User: A glutamate ringed by binder side chains sits on a helix of my target, DhaM, the phosphoryl donor subunit of Enterococcus dihydroxyacetone kinase.

Target: MNGILLVSHSKKITDGLKEMIEEMIGTDSKASIYSLGGMEDGRLGTSATKILDGIQECKDFRNIFIFCDIGSAVLSAEVAIEMASEELLKKIMLIDAPLVEGAFTVSVQASVMNSKEDILKDILSYY

Starting nanobody: QVQLVESGGGVVQTGDSLMLSCTVSGHISSYYIDGWFRQTPRKQREFVAAIRSKGDPAIYGNSVKGRFTVSRDNAKNMVYLRMNSLKPEDTAVYFCAVLGRRKERLIYYGRKTYWGQGTQVTVSS

Backbone model:
Amino acid sequence: MNGILLVSHSKKITDGLKEMIEEMIGTDSKASIYSLGGMEDGRLGTSATKILDGIQECKDFRNIFIFCDIGSAVLSAEVAIEMASEELLKKIMLIDAPLVEGAFTVSVQASVMNSKEDILKDILSYY
Amino acid sequence: QVQLVESGGGVVQTGDSLMLSCTVSGHISSYYIDGWFRQTPRKQREFVAAIRSKGDPAIYGNSVKGRFTVSRDNAKNMVYLRMNSLKPEDTAVYFCAVLGRRKERLIYYGRKTYWGQGTQVTVSS
Repeated sequence: MNGILLVSHSKKITDGLKEMIEEMIGTDSKASIYSLGGMEDGRLGTSATKILDGIQECKDFRNIFIFCDIGSAVLSAEVAIEMASEELLKKIMLIDAPLVEGAFTVSVQASVMNSKEDILKDILSYY
Repeated sequence: QVQLVESGGGVVQTGDSLMLSCTVSGHISSYYIDGWFRQTPRKQREFVAAIRSKGDPAIYGNSVKGRFTVSRDNAKNMVYLRMNSLKPEDTAVYFCAVLGRRKERLIYYGRKTYWGQGTQVTVSS
């Protein structure tokens, strides 16, 4: 199993992106998509606690990929990673790619693959 | 090589304000985050506030939001935490931190965090 964590100031953005990805890959694949945008109550903002809870839900997964849209979303993700256990840290990758395109590309590969090297091959070709 | 020195802690009363300072010295990569964390003897370290070195909006832990403000003086390479409306539950050792990660092309992974020694804040009833 691979976790795909979507972070934005807007819950609506990450909910919509999750829906789009799941339409493509289905909900019974190796990739689980997590909508972690907005505050806990759904207001605009980011919550490091909400992101950390998402990371914890992936504790038994092989890989955890985090995608952020802008500025303080990245900041909240970084804080959540700092608070994660050392064991989980080994699985966490924060991907410096556009939220929509990056999450979609990686989710397609993560739906059928296990190794992070294989999963990330396409997104890394942008270099 | 990276050193963080906190100052400004002390004993205050409920409702008081206090400002903590952190001097950051040494060479740090261009991508880093300045943060404040706190710890009581019986709990794990709690997130308080964070701000990027380039001045993006700050973020706060739920227990301090609206009462605490983090800021940065880039010219002096200092990070501040202004604590208003202090409560006894704010009593803790406060740590300044610089959060970093290894990067390989697009991928940020691992953690490389530099911590200060901590400064005690005690809020009396």

Model: That is target Glu82, met by binder Phe37, Leu99, Arg111 and Thr113, numbered sequentially rather than by an antibody scheme. All structures and binding effects here are computed predictions, not measurements.

User: Binder Pro57, in CDR2, grazes target Ser72 and Leu75. Would you keep the P57I variant or drop it?

Model: Keep it; predicted binding improves, making it the baseline. Ile57 rests against target Gly71, Ser72 and Leu75, probably covering them better. Binder Arg101 also gains a salt bridge to target Glu82.

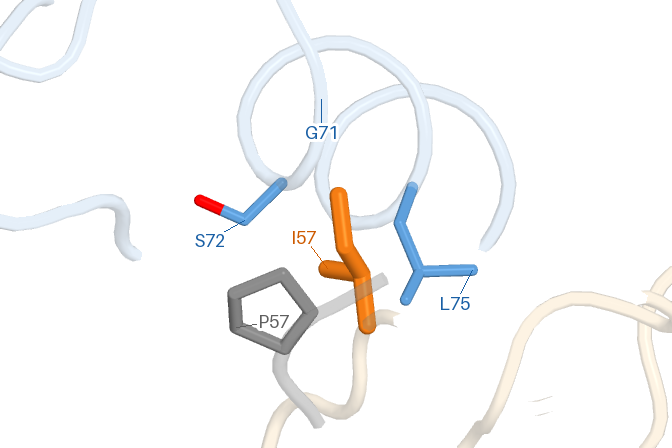
P57I beside target Gly71, Ser72 and Leu75, with the old side chain gray, the new orange and target residues blue. These views use one predicted model apiece and draw its polar contacts as dashes; the description keeps to bonds found in a majority of the models.

User: CDR3's Ile107 nestles among target Met93, Ile95, Leu120 and Leu124. Is I107A favourable or unfavourable?

Model: Unfavourable, as modelled. Alanine only brushes target Leu94 and Ile95, likely leaving this hydrophobic patch underfilled.

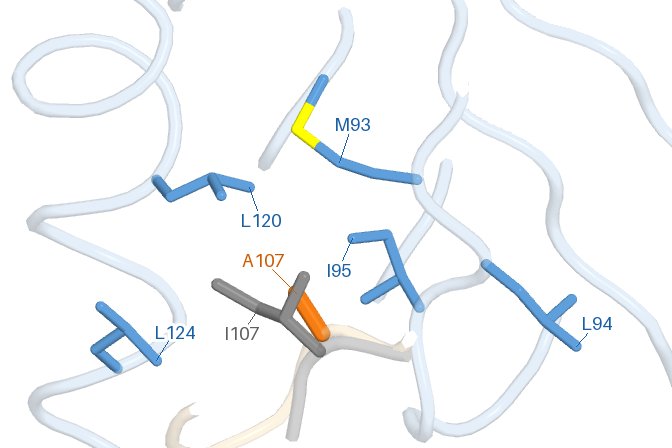
I107A with target Met93, Ile95, Leu120 and Leu124.

User: CDR1's Ile33 contacts target Leu75 and Glu78. Does I33M make the nanobody bind better?

Model: No, it is predicted to bind worse. Methionine adds target Val79, but binder Arg101 loses its hydrogen bond to target Glu78's backbone and its Glu82 salt bridge. The longer chain may disturb that arginine.

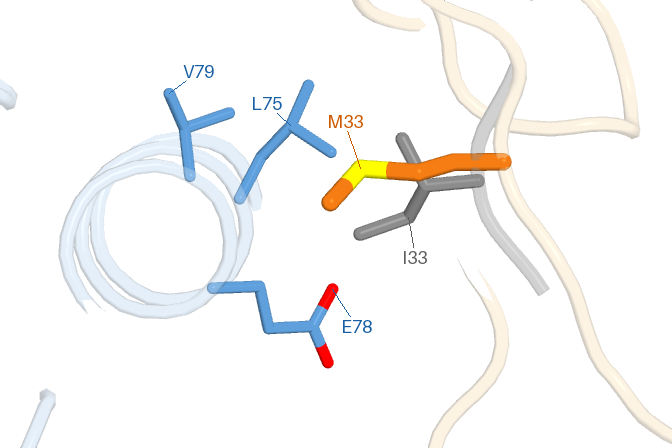
I33M with target Leu75, Glu78 and Val79.

User: CDR2's Ile59 covers target Ser72, Leu75, Ser76 and Val79. CDR3's Arg101 touches target Ile81 and pairs with Glu78 and Glu82. Would I59V with R101Y make the binder better?

Model: Probably not; the prediction is worse. Valine loses target Ser76 and Val79, tyrosine forfeits the salt bridges, and binder Arg111 loses hydrogen bonds. Either mutation could be responsible.

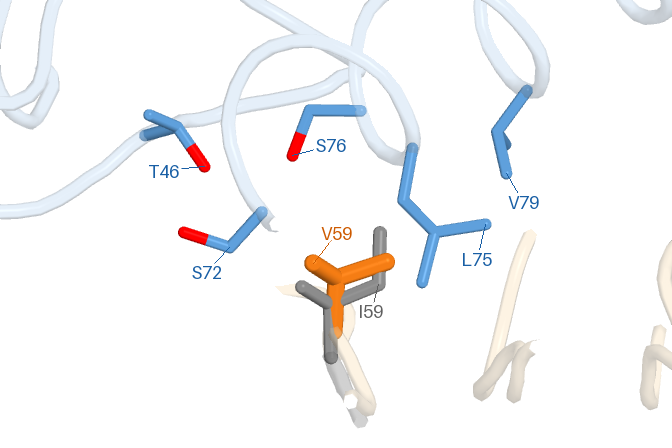
I59V with target Ser72, Leu75, Ser76 and Val79.

User: CDR1's Tyr31 hydrogen-bonds to target Glu78, a partner of binder Arg101. How does Y31Q with R101S change affinity?

Model: It lowers predicted affinity sharply. Gln31 makes no lasting contact, and Ser101 hardly reaches target Glu78. Neglecting that carboxylate is a plausible cause, though the mutations' shares are unknown.

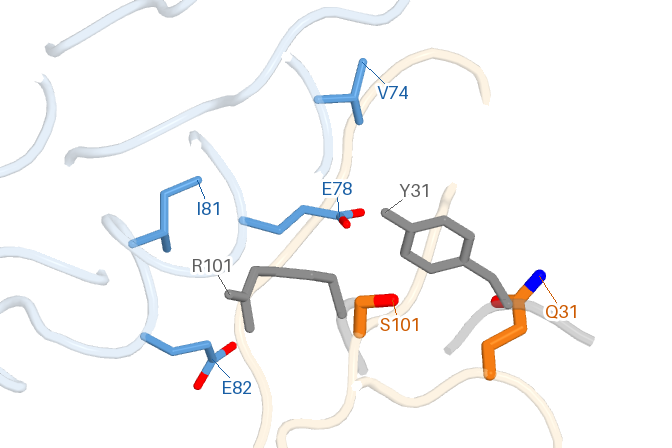
Y31Q and R101S with target Glu78, Ile81 and Glu82.

User: Back to binder Ile59, lying along the target helix from Ser72 to Val79. Does I59P strengthen or weaken the complex?

Model: It greatly weakens the modelled complex. Proline merely skims target Thr46, Ser72 and Ser76, and binder Ile57 leaves target Gly71 and Ser72. Proline probably both removes hydrophobic contact and distorts CDR2.

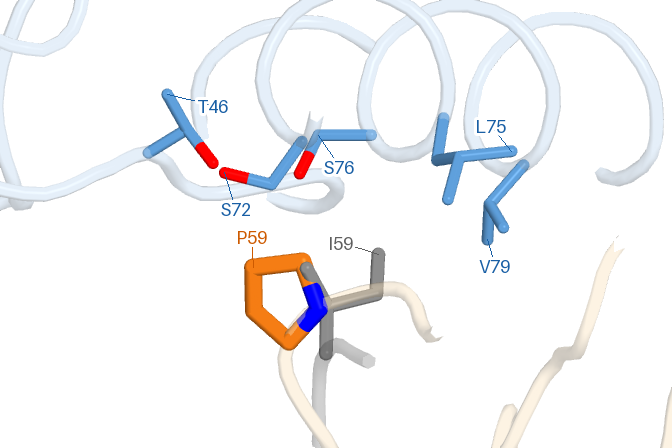
I59P with target Thr46, Ser72, Leu75, Ser76 and Val79.

User: CDR3's Tyr109 lightly touches target Ile92 and Met93. Keep Y109S or drop it?

Model: Drop it; predicted binding suffers. Serine still grazes target Ile92, and such faint contacts don't explain the loss.

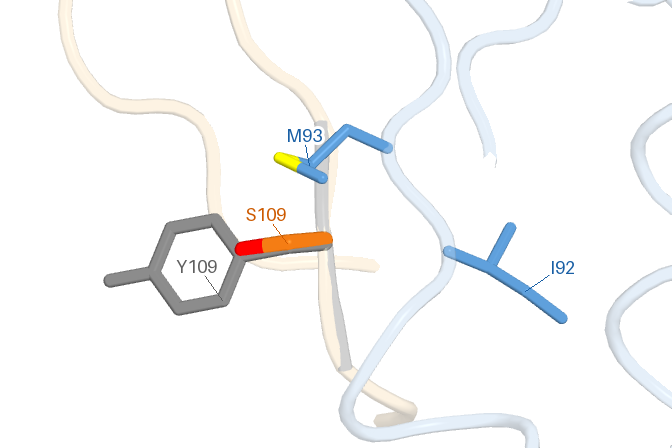
Y109S with target Ile92 and Met93.

User: Binder Ile57 sits against target Gly71, Ser72 and Leu75. Is I57A favourable or unfavourable?

Model: Unfavourable, by prediction. Like the original proline, alanine scarcely meets target Ser72 and Leu75, suggesting this position needs more reach.

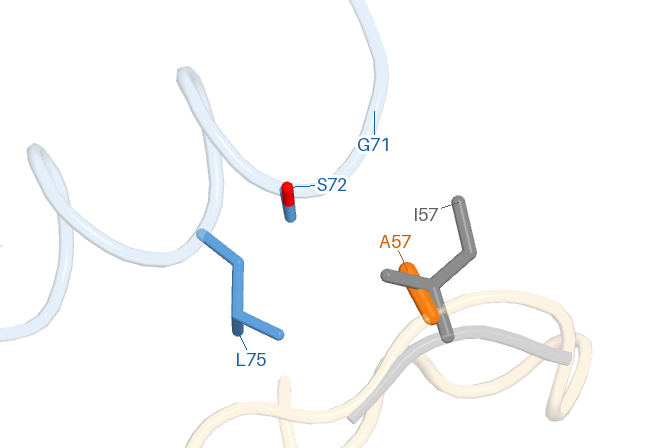
I57A with target Gly71, Ser72 and Leu75.

User: Binder Ile33 meets target Leu75 and Glu78, while CDR2's Ile51 brushes that leucine. Does I33V with I51T improve binding?

Model: No, computed binding stays about the same, so the baseline stands. Both positions retain their contacts. Valine, branched like isoleucine, may fit position 33 where methionine does not.

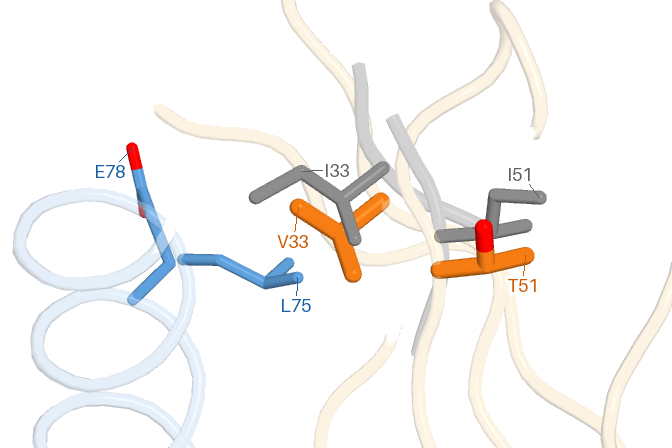
I33V and I51T with target Leu75 and Glu78.

User: CDR2's Arg52 leans on target Leu75. Would R52L make the binder better?

Model: Probably not; the prediction looks unchanged, and Arg52 stays. Leucine makes the same contact, so the charge seems dispensable here.

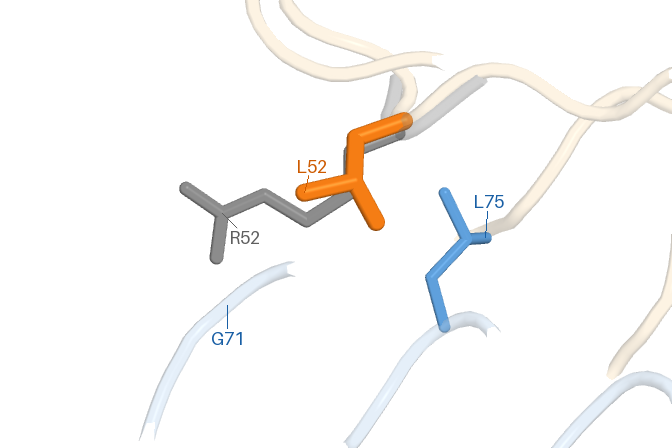
R52L with target Gly71 and Leu75.

User: CDR2's Ala50 grazes target Leu75 and Val79. CDR3's Arg111 forms salt bridges with target Glu82 and Glu86 and hydrogen-bonds to the backbone of Ile81, Glu82 and Ala84. How does A50L with R111Y change affinity?

Model: It is expected to lower it. Leu50 reaches target Val79, and Tyr111 lies against target Ile81, Leu89 and Ile92 without arginine's polar bonds. That loss may matter, but binder Ile57 and Arg101 also lose contacts, and neither mutation is tested alone.

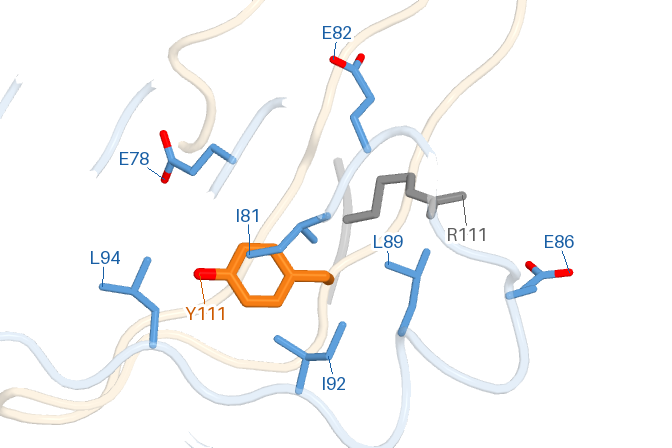
R111Y with target Ile81, Glu82, Glu86, Leu89 and Ile92.

User: Binder Arg101 bridges target Glu78 and Glu82. Does R101W alone strengthen or weaken the complex?

Model: It weakens it severely in the prediction. Tryptophan still touches target Glu78 and Ile81, but the salt bridges and backbone hydrogen bond vanish. Together with the tyrosine and serine variants, this suggests a need for charge that bulk cannot meet.

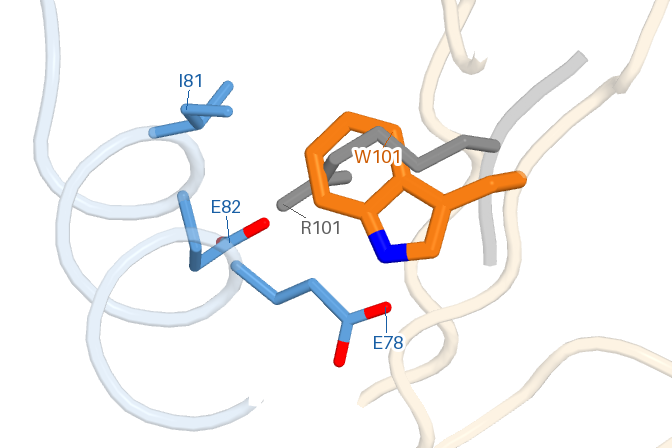
R101W with target Glu78, Ile81 and Glu82.

User: CDR3's Leu106 contacts target Ile123, Leu124 and Tyr127 and bonds backbone to backbone with Asp96. Binder Ala50 skims target Leu75 and Val79. Keep or drop A50V with L106F?

Model: Either way; predicted binding hardly shifts, so neither is carried forward. Val50 meets target Val79, and Phe106 adds contact with target Ile95 and Asp96. Losses at binder Tyr108 and Arg111 may offset these gains.

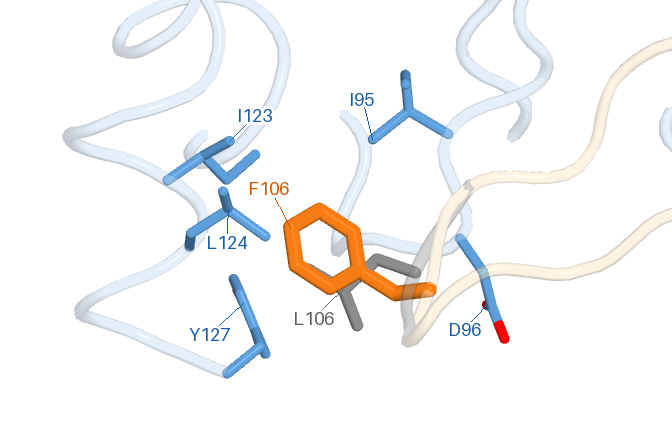
L106F with target Ile95, Asp96, Ile123, Leu124 and Tyr127.

User: CDR3's Arg105 rests on target Leu124 and hydrogen-bonds to its backbone. Is R105K favourable or unfavourable?

Model: Neither; it is modelled as neutral, and Arg105 stays. Lysine keeps the contact without the hydrogen bond, which apparently contributes little.

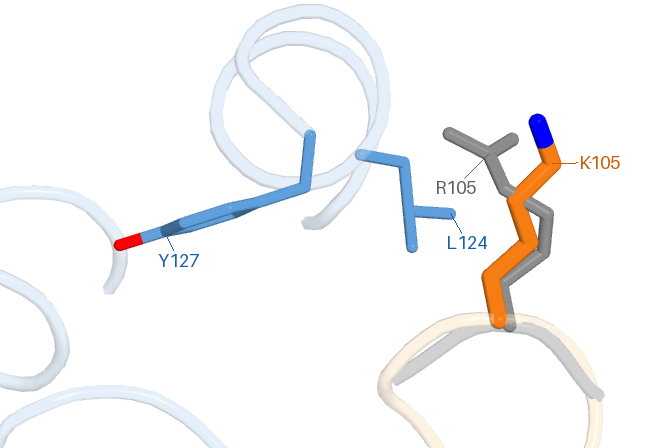
R105K with target Leu124 and Tyr127.

User: CDR3's Tyr108 lies against target Leu94 and Asp96, pairing backbones with the leucine. Does Y108R improve binding?

Model: Yes, predicted binding goes up, and this becomes the baseline. Arginine preserves those contacts and adds salt bridges to target Glu78 and Asp96, so charge complementarity is the likely reason.

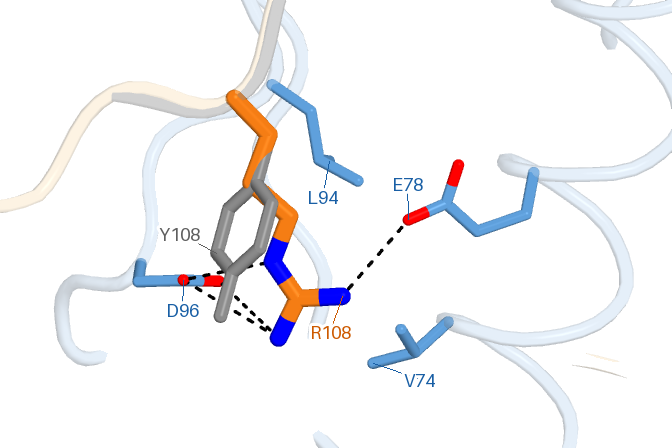
Y108R with target Glu78, Leu94 and Asp96.

User: In CDR3, Leu99 touches target Val79 and Glu82, while Thr113 touches and hydrogen-bonds to that glutamate. Would L99F with T113S make the binder better?

Model: Probably, yes; the prediction improves, and both join the baseline. Phe99 keeps leucine's partners, Ser113 keeps the hydrogen bond, and framework Phe37 gains target Met83, though binder Arg101 loses its bond to the target backbone. The fit may be snugger, but neither mutation can take sole credit.

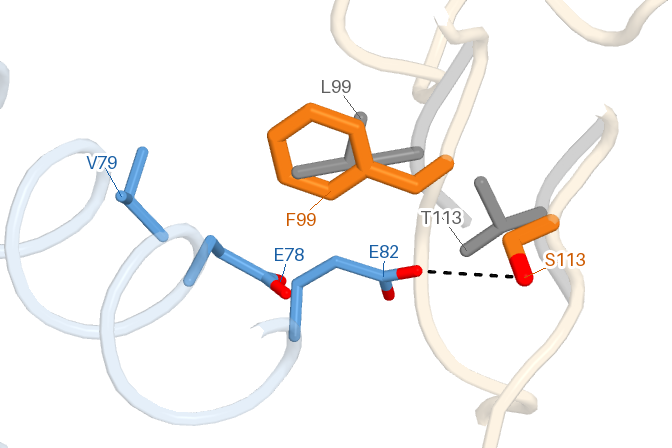
L99F and T113S with target Glu78, Val79 and Glu82.

User: Binder Ile59 now covers target Leu75, Ser76 and Val79, and binder Arg108 pairs with target Glu78 and Asp96. Does I59M with R108F strengthen or weaken the complex?

Model: It greatly weakens the predicted complex. Met59 trades target Val79 for Ala48, Phe108 loses the salt bridges, and binder Phe37, Arg52 and Phe99 shed contacts. Lost charge and looser packing may both contribute.

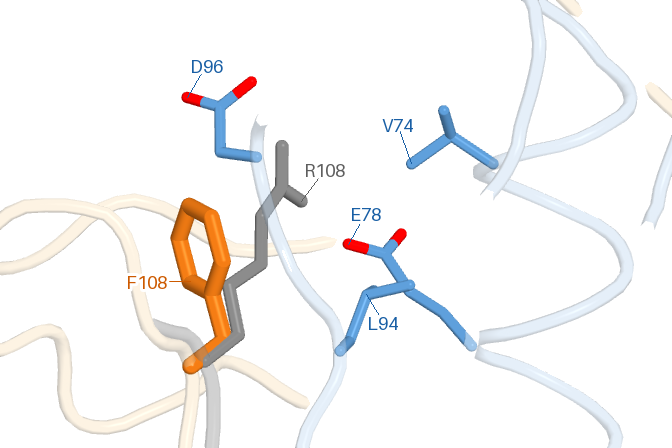
R108F with target Glu78, Leu94 and Asp96.

User: Which design is best overall?

Model: The one carrying P57I, L99F, Y108R and T113S. It is predicted to bind far better than the start, with a confidently modelled interface.

Final nanobody: QVQLVESGGGVVQTGDSLMLSCTVSGHISSYYIDGWFRQTPRKQREFVAAIRSKGDIAIYGNSVKGRFTVSRDNAKNMVYLRMNSLKPEDTAVYFCAVFGRRKERLIRYGRKSYWGQGTQVTVSS

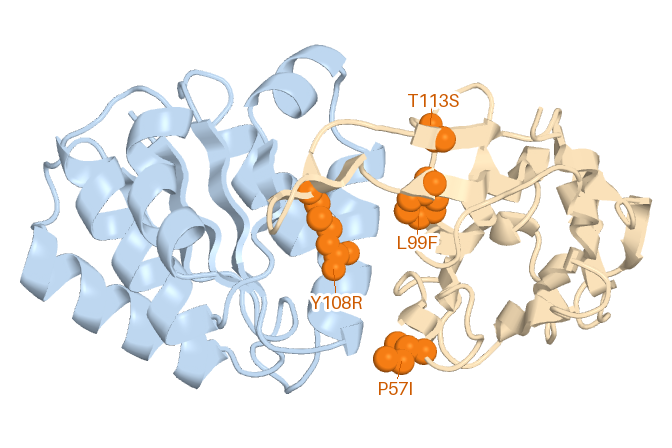
The final complex, with the target pale blue, the binder pale orange and the side chains changed from the start as orange spheres.

User: What does this target want from a binder?

Model: The predictions favour positive charge facing target Glu78, Glu82, Glu86 and Asp96, supplied by binder Arg101, Arg108 and Arg111. The evidence is cleanest at 101 and 108, where single mutations test it.

They also favour hydrophobic side chains with enough reach: isoleucines at binder 57 and 59 along the target helix from Gly71 to Val79, and at 107 against target Met93, Ile95, Leu120 and Leu124. Binder positions 106 and 108 pair backbones with the target, and Phe99 with Ser113 suits the area around target Glu82.

Binder positions 52 and 105 look tolerant. Avoid alanine at 57 or 107, proline at 59, methionine at 33, serine at 109, and uncharged replacements for the arginines that form salt bridges.